# Reading a nanobody interface on a Psychrobacillus transcriptional regulator

Our target was a transcriptional regulator from Psychrobacillus, or possibly one domain of it.

The target sequence: MRINILKSVQLDQISEMIYMNNNGEISKRRVKVLSVESNTFKAFCFLRNTKRTFKVNNVLAFVPFTQKEREVI

The binder was a nanobody, a single antibody domain of 118 residues.

The starting sequence: EVQLQASGGGLVQPGGSLRLSCAASGITLDDYVMSWYRQAPGKQREVVATIAEGDKTKYQDSVEGRFTISRDMAKNTVYLQMNSLKPEDTAVYFCNALSSRNFGANYWGQGTQVTVSS

The two are predicted to dock like this:
Amino acid sequence: MRINILKSVQLDQISEMIYMNNNGEISKRRVKVLSVESNTFKAFCFLRNTKRTFKVNNVLAFVPFTQKEREVI
Amino acid sequence: EVQLQASGGGLVQPGGSLRLSCAASGITLDDYVMSWYRQAPGKQREVVATIAEGDKTKYQDSVEGRFTISRDMAKNTVYLQMNSLKPEDTAVYFCNALSSRNFGANYWGQGTQVTVSS
């Protein structure tokens, strides 16, 4: 998981992740990762339109976000 | 079509064990974050356990050490082994599949009742 988060910074990509918050709620979020530390990372969260700190261990899936042709139509 | 068939609920005494099963069709488990949720009367549905790619697992604090989520890729089935059951574990348990791909889908199984009572 951490490797994919680091790759998103290196490639300057927007990503989609499935994240479990501290209350145990699961959500899908679009983020642009800004920095990565050992156990956390900072990212711009498009759901909240703000910078947030996320726990690496709470990420359940992390993939590149690409705009699909169906979303344009 | 995607179907999640949850089973294995029942009535059990405190300290007992149950194993829940969620048989999936129409999906490949590796492409999904698979979760067990529960909903007790008058409460919000909450995540109990989650299993993701590479068998990464997460548990609600109140069940960690007592519950184990696992999967069998050959049977396309997710399990929840529930040990040391307590009255507060009484709830309807639901299987959930959340796609980890772009445009991801969110599928729910039917609930299975777990009742822990003396």

The site lay mostly on the target's strands. There the hydrophobic I18, M20, I26, L60, A61 and V63 were joined by the charged E16 and K28, with N57 and N58 in a helix nearby. Numbering runs sequentially along each chain, with no antibody scheme.

None of these nanobodies was made or tested, so every structure and outcome you will meet is a prediction. A script chose the edits, and each variant was built on and compared with the best design so far, which I'll call the template.

## CDR3 and its neighbouring loops

We began with K to M at position 56 and L to E at position 98. The binder's K56 had hydrogen-bonded to the target backbone at N57 and V59, while L98 had packed against the target's I18 and K28. In this variant, the predicted interaction was greatly weakened. No reliable bound arrangement emerged. Putting a charge against I18 may have been costly, and methionine could not replace lysine's hydrogen bonds, but we cannot divide the blame.

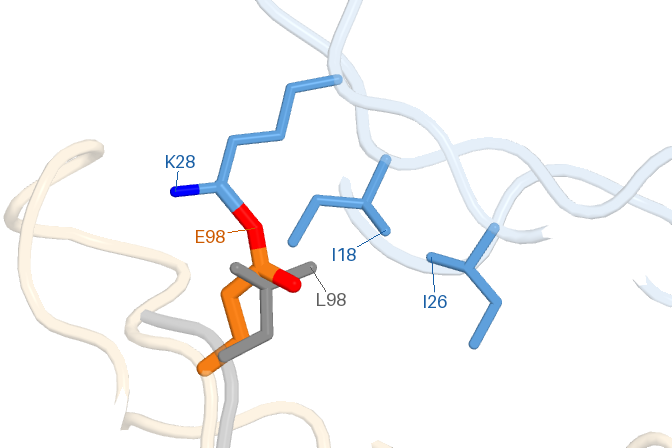
L to E at position 98 near I18, I26 and K28, with the old side chain gray, the new one orange and target residues blue. Only one of the repeated predictions is pictured each time, with dashes for its possible hydrogen bonds; some don't hold up in repeat predictions, and the text doesn't count them.

Next came S to A at position 100, where serine had only grazed the target's I18, A61 and V63. Against the template, the computed outcome was strongly positive for binding. Alanine settled onto I18 and V63, and the binder's R101 also reached V63. Removing the hydroxyl probably spared a polar group from burial on a greasy patch. This variant became the template.

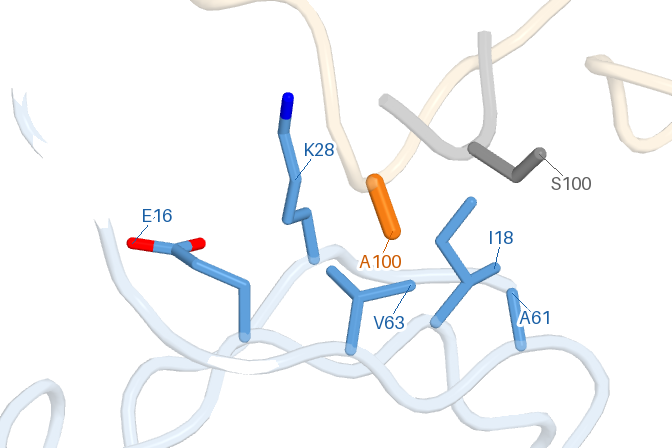
S to A at position 100, with the target's E16, I18, K28, A61 and V63.

Over in CDR1, D to S at position 30 replaced a residue with no lasting target contact. Here, predicted binding stayed about where it was. Serine made no steady contact either, which likely explains the indifference, and the edit was left behind.

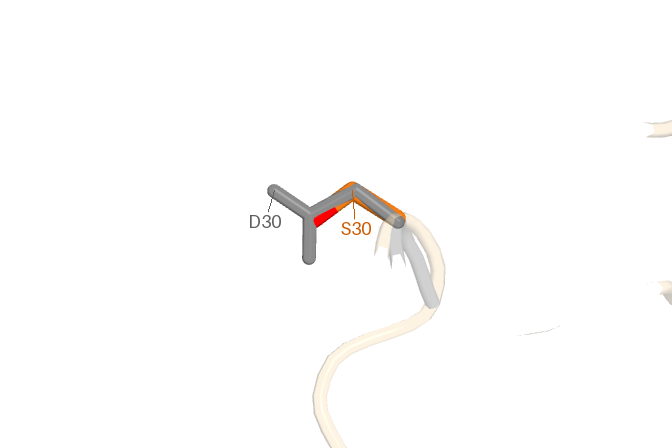
D to S at position 30, with no target residue close enough to draw.

Then we had R to G at position 101 with N to D at position 102. Arginine had rested on the target's V63, and asparagine had brushed K28. Were the binder to take on both, the model said, the result would be a large loss of binding. Glycine only skimmed E16 and V63, aspartate found no steady partner, and the binder's T50 came off L60. A floppier loop, or a new negative charge near the target's E16, might have been responsible. The pair was dropped.

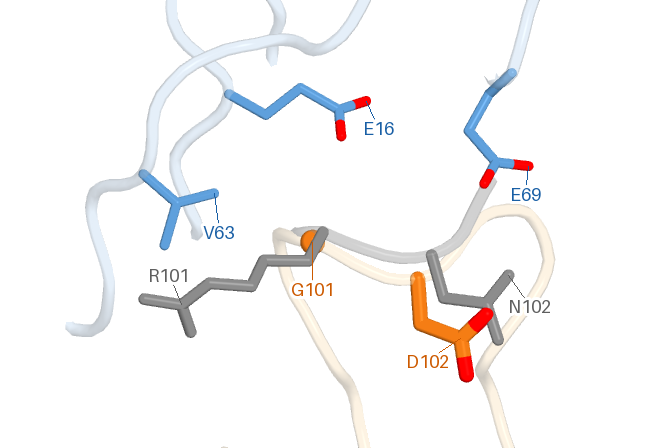
R to G at position 101 and N to D at position 102, with the target's E16, V63 and E69.

## CDR2 beside L60

Consider A to Y at position 52, where alanine had packed against the target's L60. In this variant, the modelled interaction was strengthened. Tyrosine kept that contact, and the binder's K58 joined it on L60. Meanwhile T50 left L60, and K56 gave up its hydrogen bonds to the target backbone. Presumably, covering the leucine with a broad ring was worth more than the contacts surrendered. This became the template.

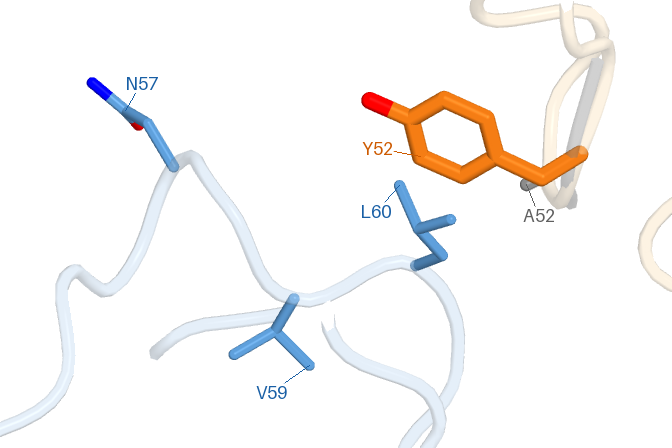
A to Y at position 52, with the target's N57, V59 and L60.

Two residues along, G to A at position 54 changed a glycine that had no steady contact. Compared with the template, the computed outcome was flat. Alanine also stayed clear of the target, and although the binder's E53 now met the target's M1, that brought no evident benefit. The template stood.

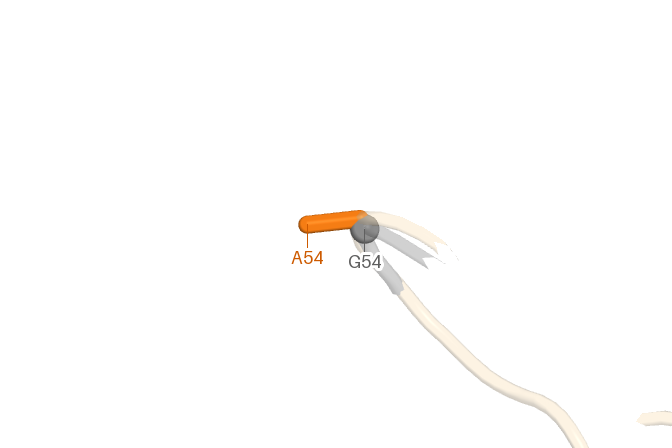
G to A at position 54, with no target residue within drawing range.

## The far end of CDR3

With G to R at position 104, we replaced a glycine that had scarcely touched the target's K28. Predicted binding remained much as it was. Arginine made the same glancing contact, suggesting room for a long side chain but little for it to grip. We kept glycine.

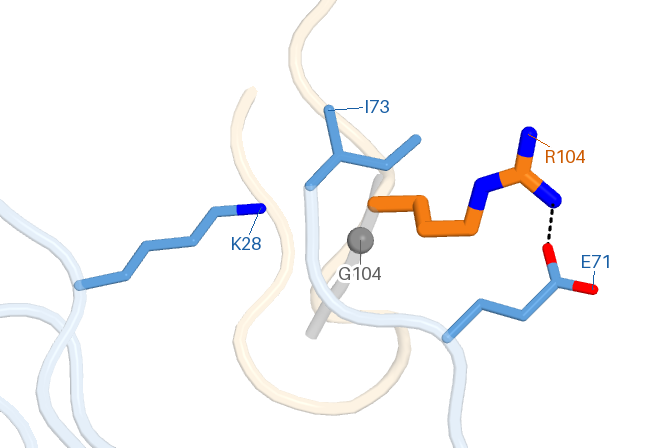
G to R at position 104, with the target's K28, E71 and I73.

Y to R at position 107 changed a residue with no consistent target contact. Were the binder to adopt it, we would expect essentially no change in binding. Arginine stayed unengaged. Elsewhere, the binder's T50 met I26, N102 met F65, and R101 traded packing on V63 for a backbone hydrogen bond to K28. This reshuffling apparently added up to little, and the edit was not retained.

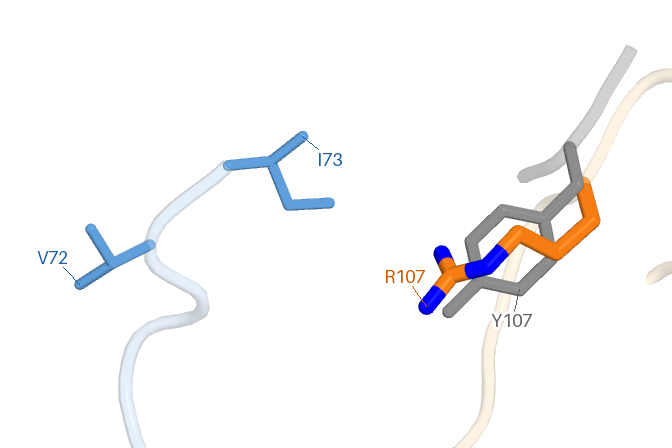
Y to R at position 107, with the target's V72 and I73.

We returned to the glycine that grazed the target's K28, with G to Q at position 104. In this variant, the predicted interaction was preserved. Glutamine also just brushed K28, while the binder's T50 gained packing on I26. Charged or neutral, the side chain here seemed to matter little, and the template stayed.

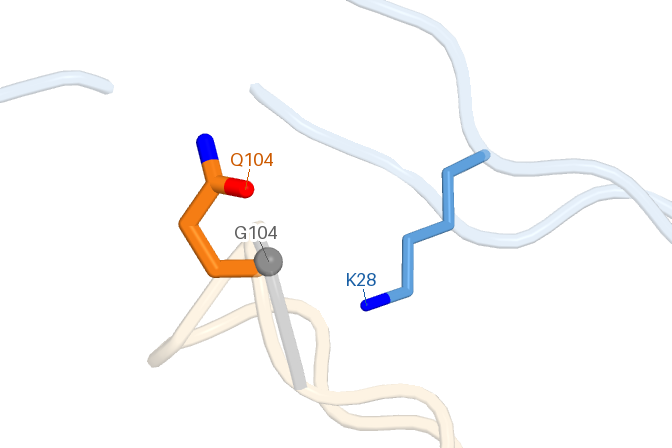
G to Q at position 104, with the target's K28.

## Around M20 and N57

Now take K to V at position 58. Lysine had packed against the target's M20 and L60 and hydrogen-bonded to the backbone of N57. Against the template, the computed outcome was negative for binding. Valine kept only M20, and the binder's framework residue V47 lost I26. Lysine probably suited this spot because its long hydrocarbon stem could pack while its tip reached a backbone oxygen. We kept it.

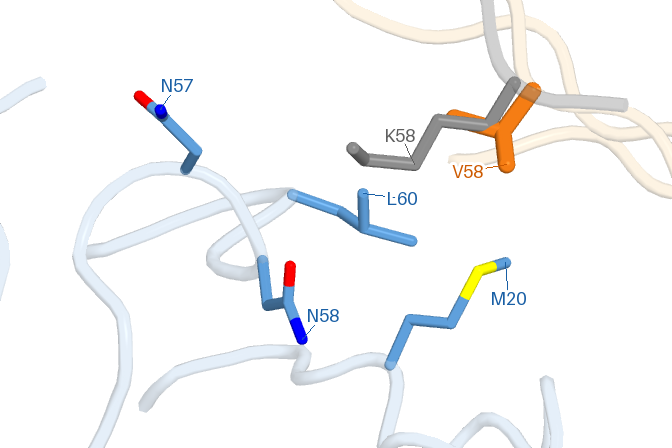
K to V at position 58, with the target's M20, N57, N58 and L60.

## Around K28

The next variant combined N to P at position 102 with G to D at position 104, both residues having only brushed the target's K28. When it came to this pair, predicted binding held about level. Proline packed against E16 and F65, aspartate merely grazed K28, and the binder's R101 exchanged V63 for a backbone hydrogen bond to K28. Gains and losses may have cancelled, and neither edit was carried forward.

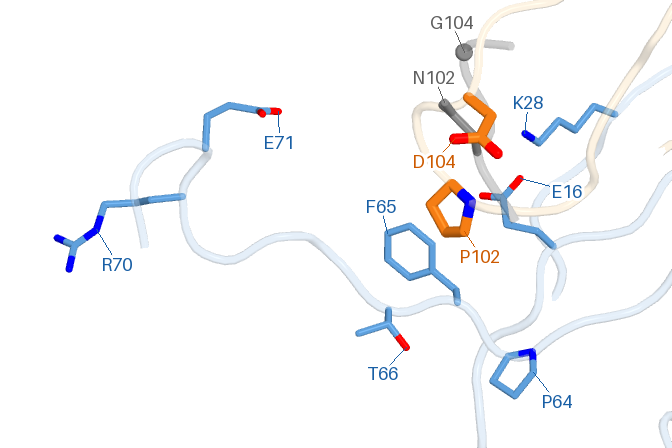
N to P at position 102 and G to D at position 104, with target residues including E16, K28, F65 and R70.

## The hydrophobic strand face

V to P at position 33 altered a CDR1 residue that had sat on the target's I18 and L60. Were the binder to take this on, the predicted result would be a large loss of binding. Yet proline kept both contacts and added A61, so the contacts don't explain it. Perhaps its rigid ring and missing backbone NH disturbed the binder's local structure. Valine stayed.

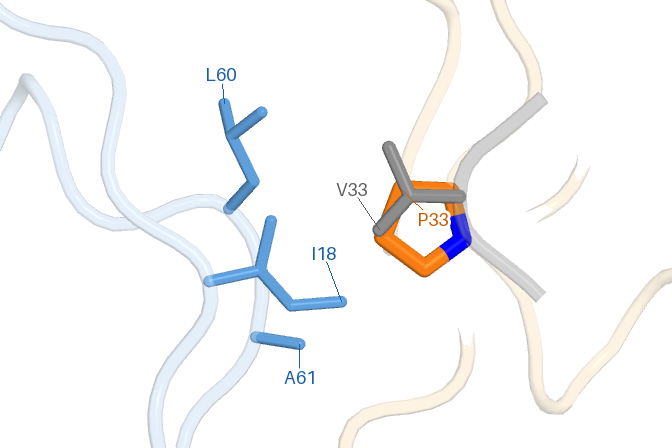
V to P at position 33, with the target's I18, L60 and A61.

Then came T to F at position 50, where threonine had lightly touched the target's M20, I26 and L60. In this variant, the modelled interaction was sharply weakened. The complex could no longer be placed with confidence. Light contact can look like spare room, but this gap was probably too shallow for a phenyl ring. The edit was discarded.

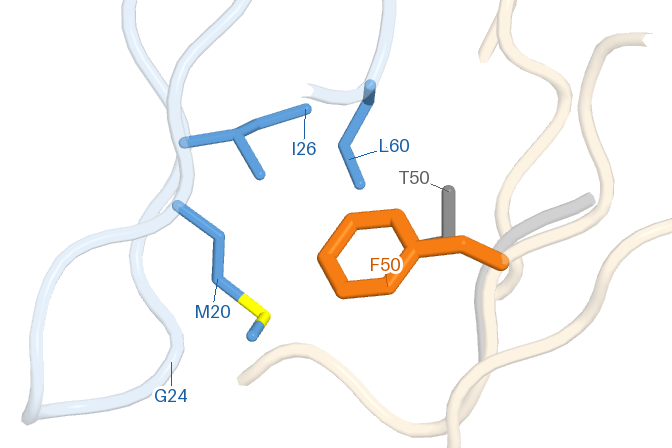
T to F at position 50, with the target's M20, G24, I26 and L60.

We next paired L to Y at position 98 with A to I at position 100. Leucine had packed against the target's I18 and K28, and alanine against I18 and V63. Relative to the template, the computed outcome was strongly negative. Tyrosine kept leucine's partners, added I26 and hydrogen-bonded to the K28 backbone. Isoleucine, however, packed only on A61, and the binder's R101 lost V63. The extra bulk may have displaced the loop, though neither edit was tested alone. Both were dropped.

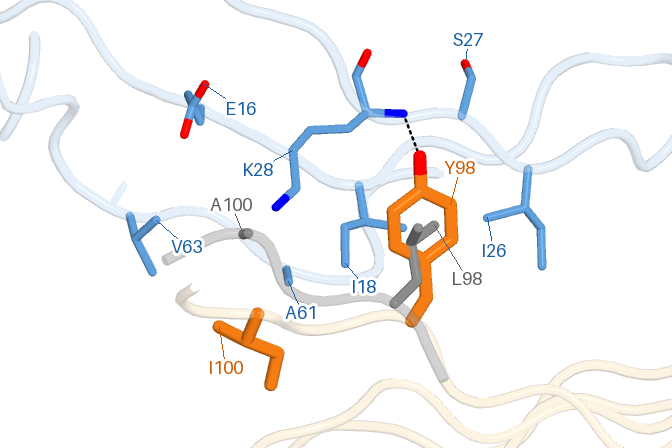
L to Y at position 98 and A to I at position 100, with target residues including I18, I26, K28, A61 and V63.

## Contacts from I26 to V63

F to I at position 103 came with G to Y at position 104. Phenylalanine had packed against the target's E16 and K28 and made a backbone hydrogen bond to K28, which glycine had only grazed. With these edits, predicted binding stayed roughly where it was. Isoleucine kept the hydrogen bond, and both new side chains rested on the target's E69. One set of contacts seems to have substituted for another, and the template was unchanged.

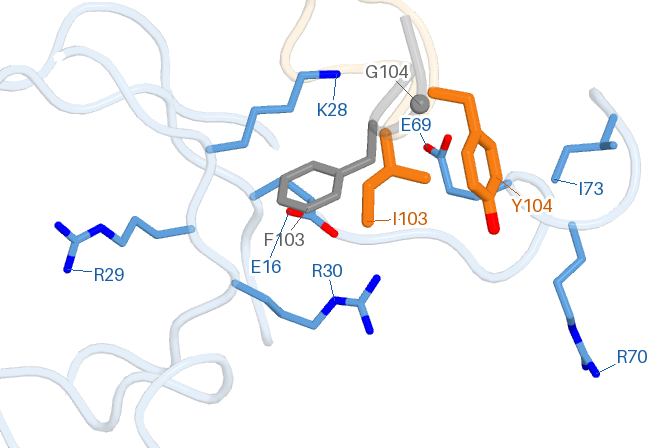
F to I at position 103 and G to Y at position 104, with target residues including E16, K28, E69 and R70.

Next were S to T at position 35 and N to Y at position 102. Serine had just reached the target's I26, and asparagine had just reached K28. Were the binder to take on both, the computed result would be an improvement in binding. Threonine packed against I26, and Y102 made a backbone hydrogen bond to K28. The binder's T50 also settled onto I26, and A100 onto E16. Threonine's extra methyl may have filled a gap, and tyrosine may have helped position the loop, but the credit belongs to the pair. This became the template.

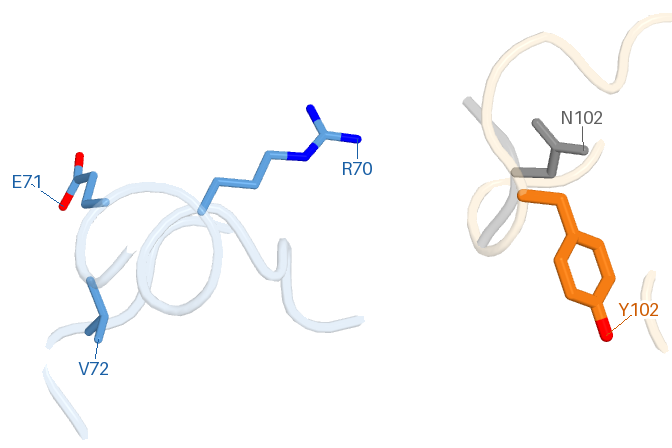
N to Y at position 102, with the target's R70, E71 and V72.

A to S at position 100 restored the original residue where alanine had been packing against the target's E16 and I18. In this variant, the predicted interaction was weakened. Serine held I18 but lost E16. Alanine had now beaten serine in two different backgrounds, supporting the idea that a hydroxyl was unwelcome here. We kept alanine.

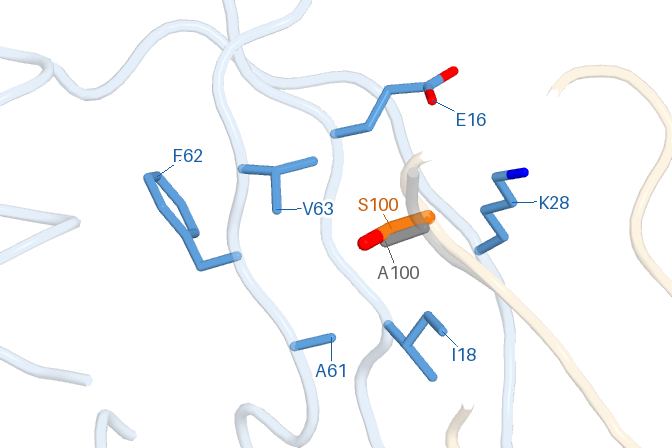
A to S at position 100, with target residues including E16, I18, A61 and V63.

T to S at position 50 trimmed a side chain that now rested on the target's I26. Against the template, the computed outcome was flat. Serine only skimmed M20 and I26, so threonine's methyl apparently contributed little. Recalling phenylalanine, smallness seemed to be the main requirement. Threonine remained.

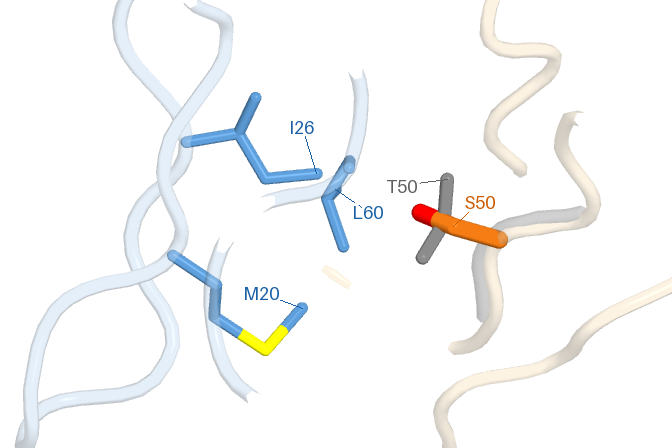
T to S at position 50, with the target's M20, I26 and L60.

R to I at position 101 replaced an arginine that by now only brushed the target's V63. As for predicted binding, it stayed about where it was. Isoleucine made glancing contact with V63 and R70, suggesting that the positive charge was dispensable in this template. The edit was not adopted.

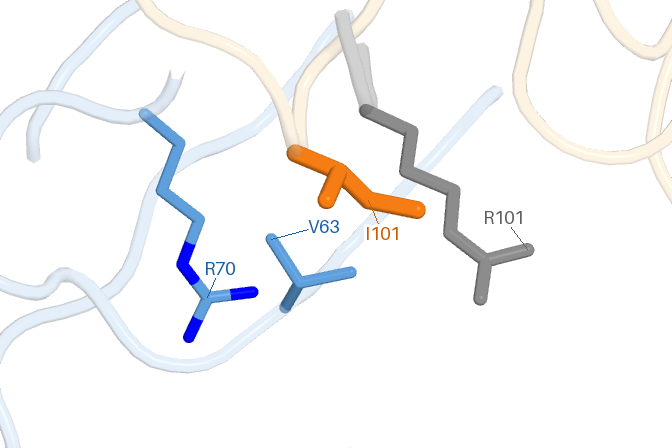
R to I at position 101, with the target's V63 and R70.

## The whole interface

The best design overall carried S to T at position 35, A to Y at position 52, S to A at position 100 and N to Y at position 102. It was predicted to bind far better than the start, with a confidently modelled interface.

Its sequence: EVQLQASGGGLVQPGGSLRLSCAASGITLDDYVMTWYRQAPGKQREVVATIYEGDKTKYQDSVEGRFTISRDMAKNTVYLQMNSLKPEDTAVYFCNALSARYFGANYWGQGTQVTVSS

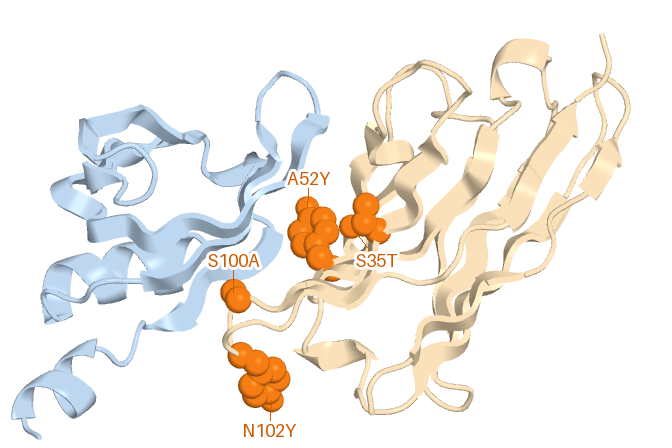
The final complex, with the target pale blue, the binder pale orange and side chains that differ from the start as orange spheres.

So what does this target want? The predictions favor closely fitted hydrophobic cover for its strands. The binder's V33 and L98 covered I18, with a small nonpolar A100 beside them. An aromatic Y52 lay on L60, and T35, V47 and T50 met I26, with position 50 best kept small. K58 supplied both a long stem for M20 and L60 and a polar tip for the N57 backbone. In CDR3, S99 and Y102 made backbone hydrogen bonds to K28, while F103 rested on F65 and R70.

The predictions argue against proline at binder position 33, phenylalanine at 50, valine at 58 and serine at 100. They also disfavor, as pairs, M56 with E98, G101 with D102, and Y98 with I100. Positions 30, 54, 104 and 107 tolerated the edits tried but offered no gain. Above all, the predictions favor side chains that fit the space available, since extra contacts alone did not reliably make a better design.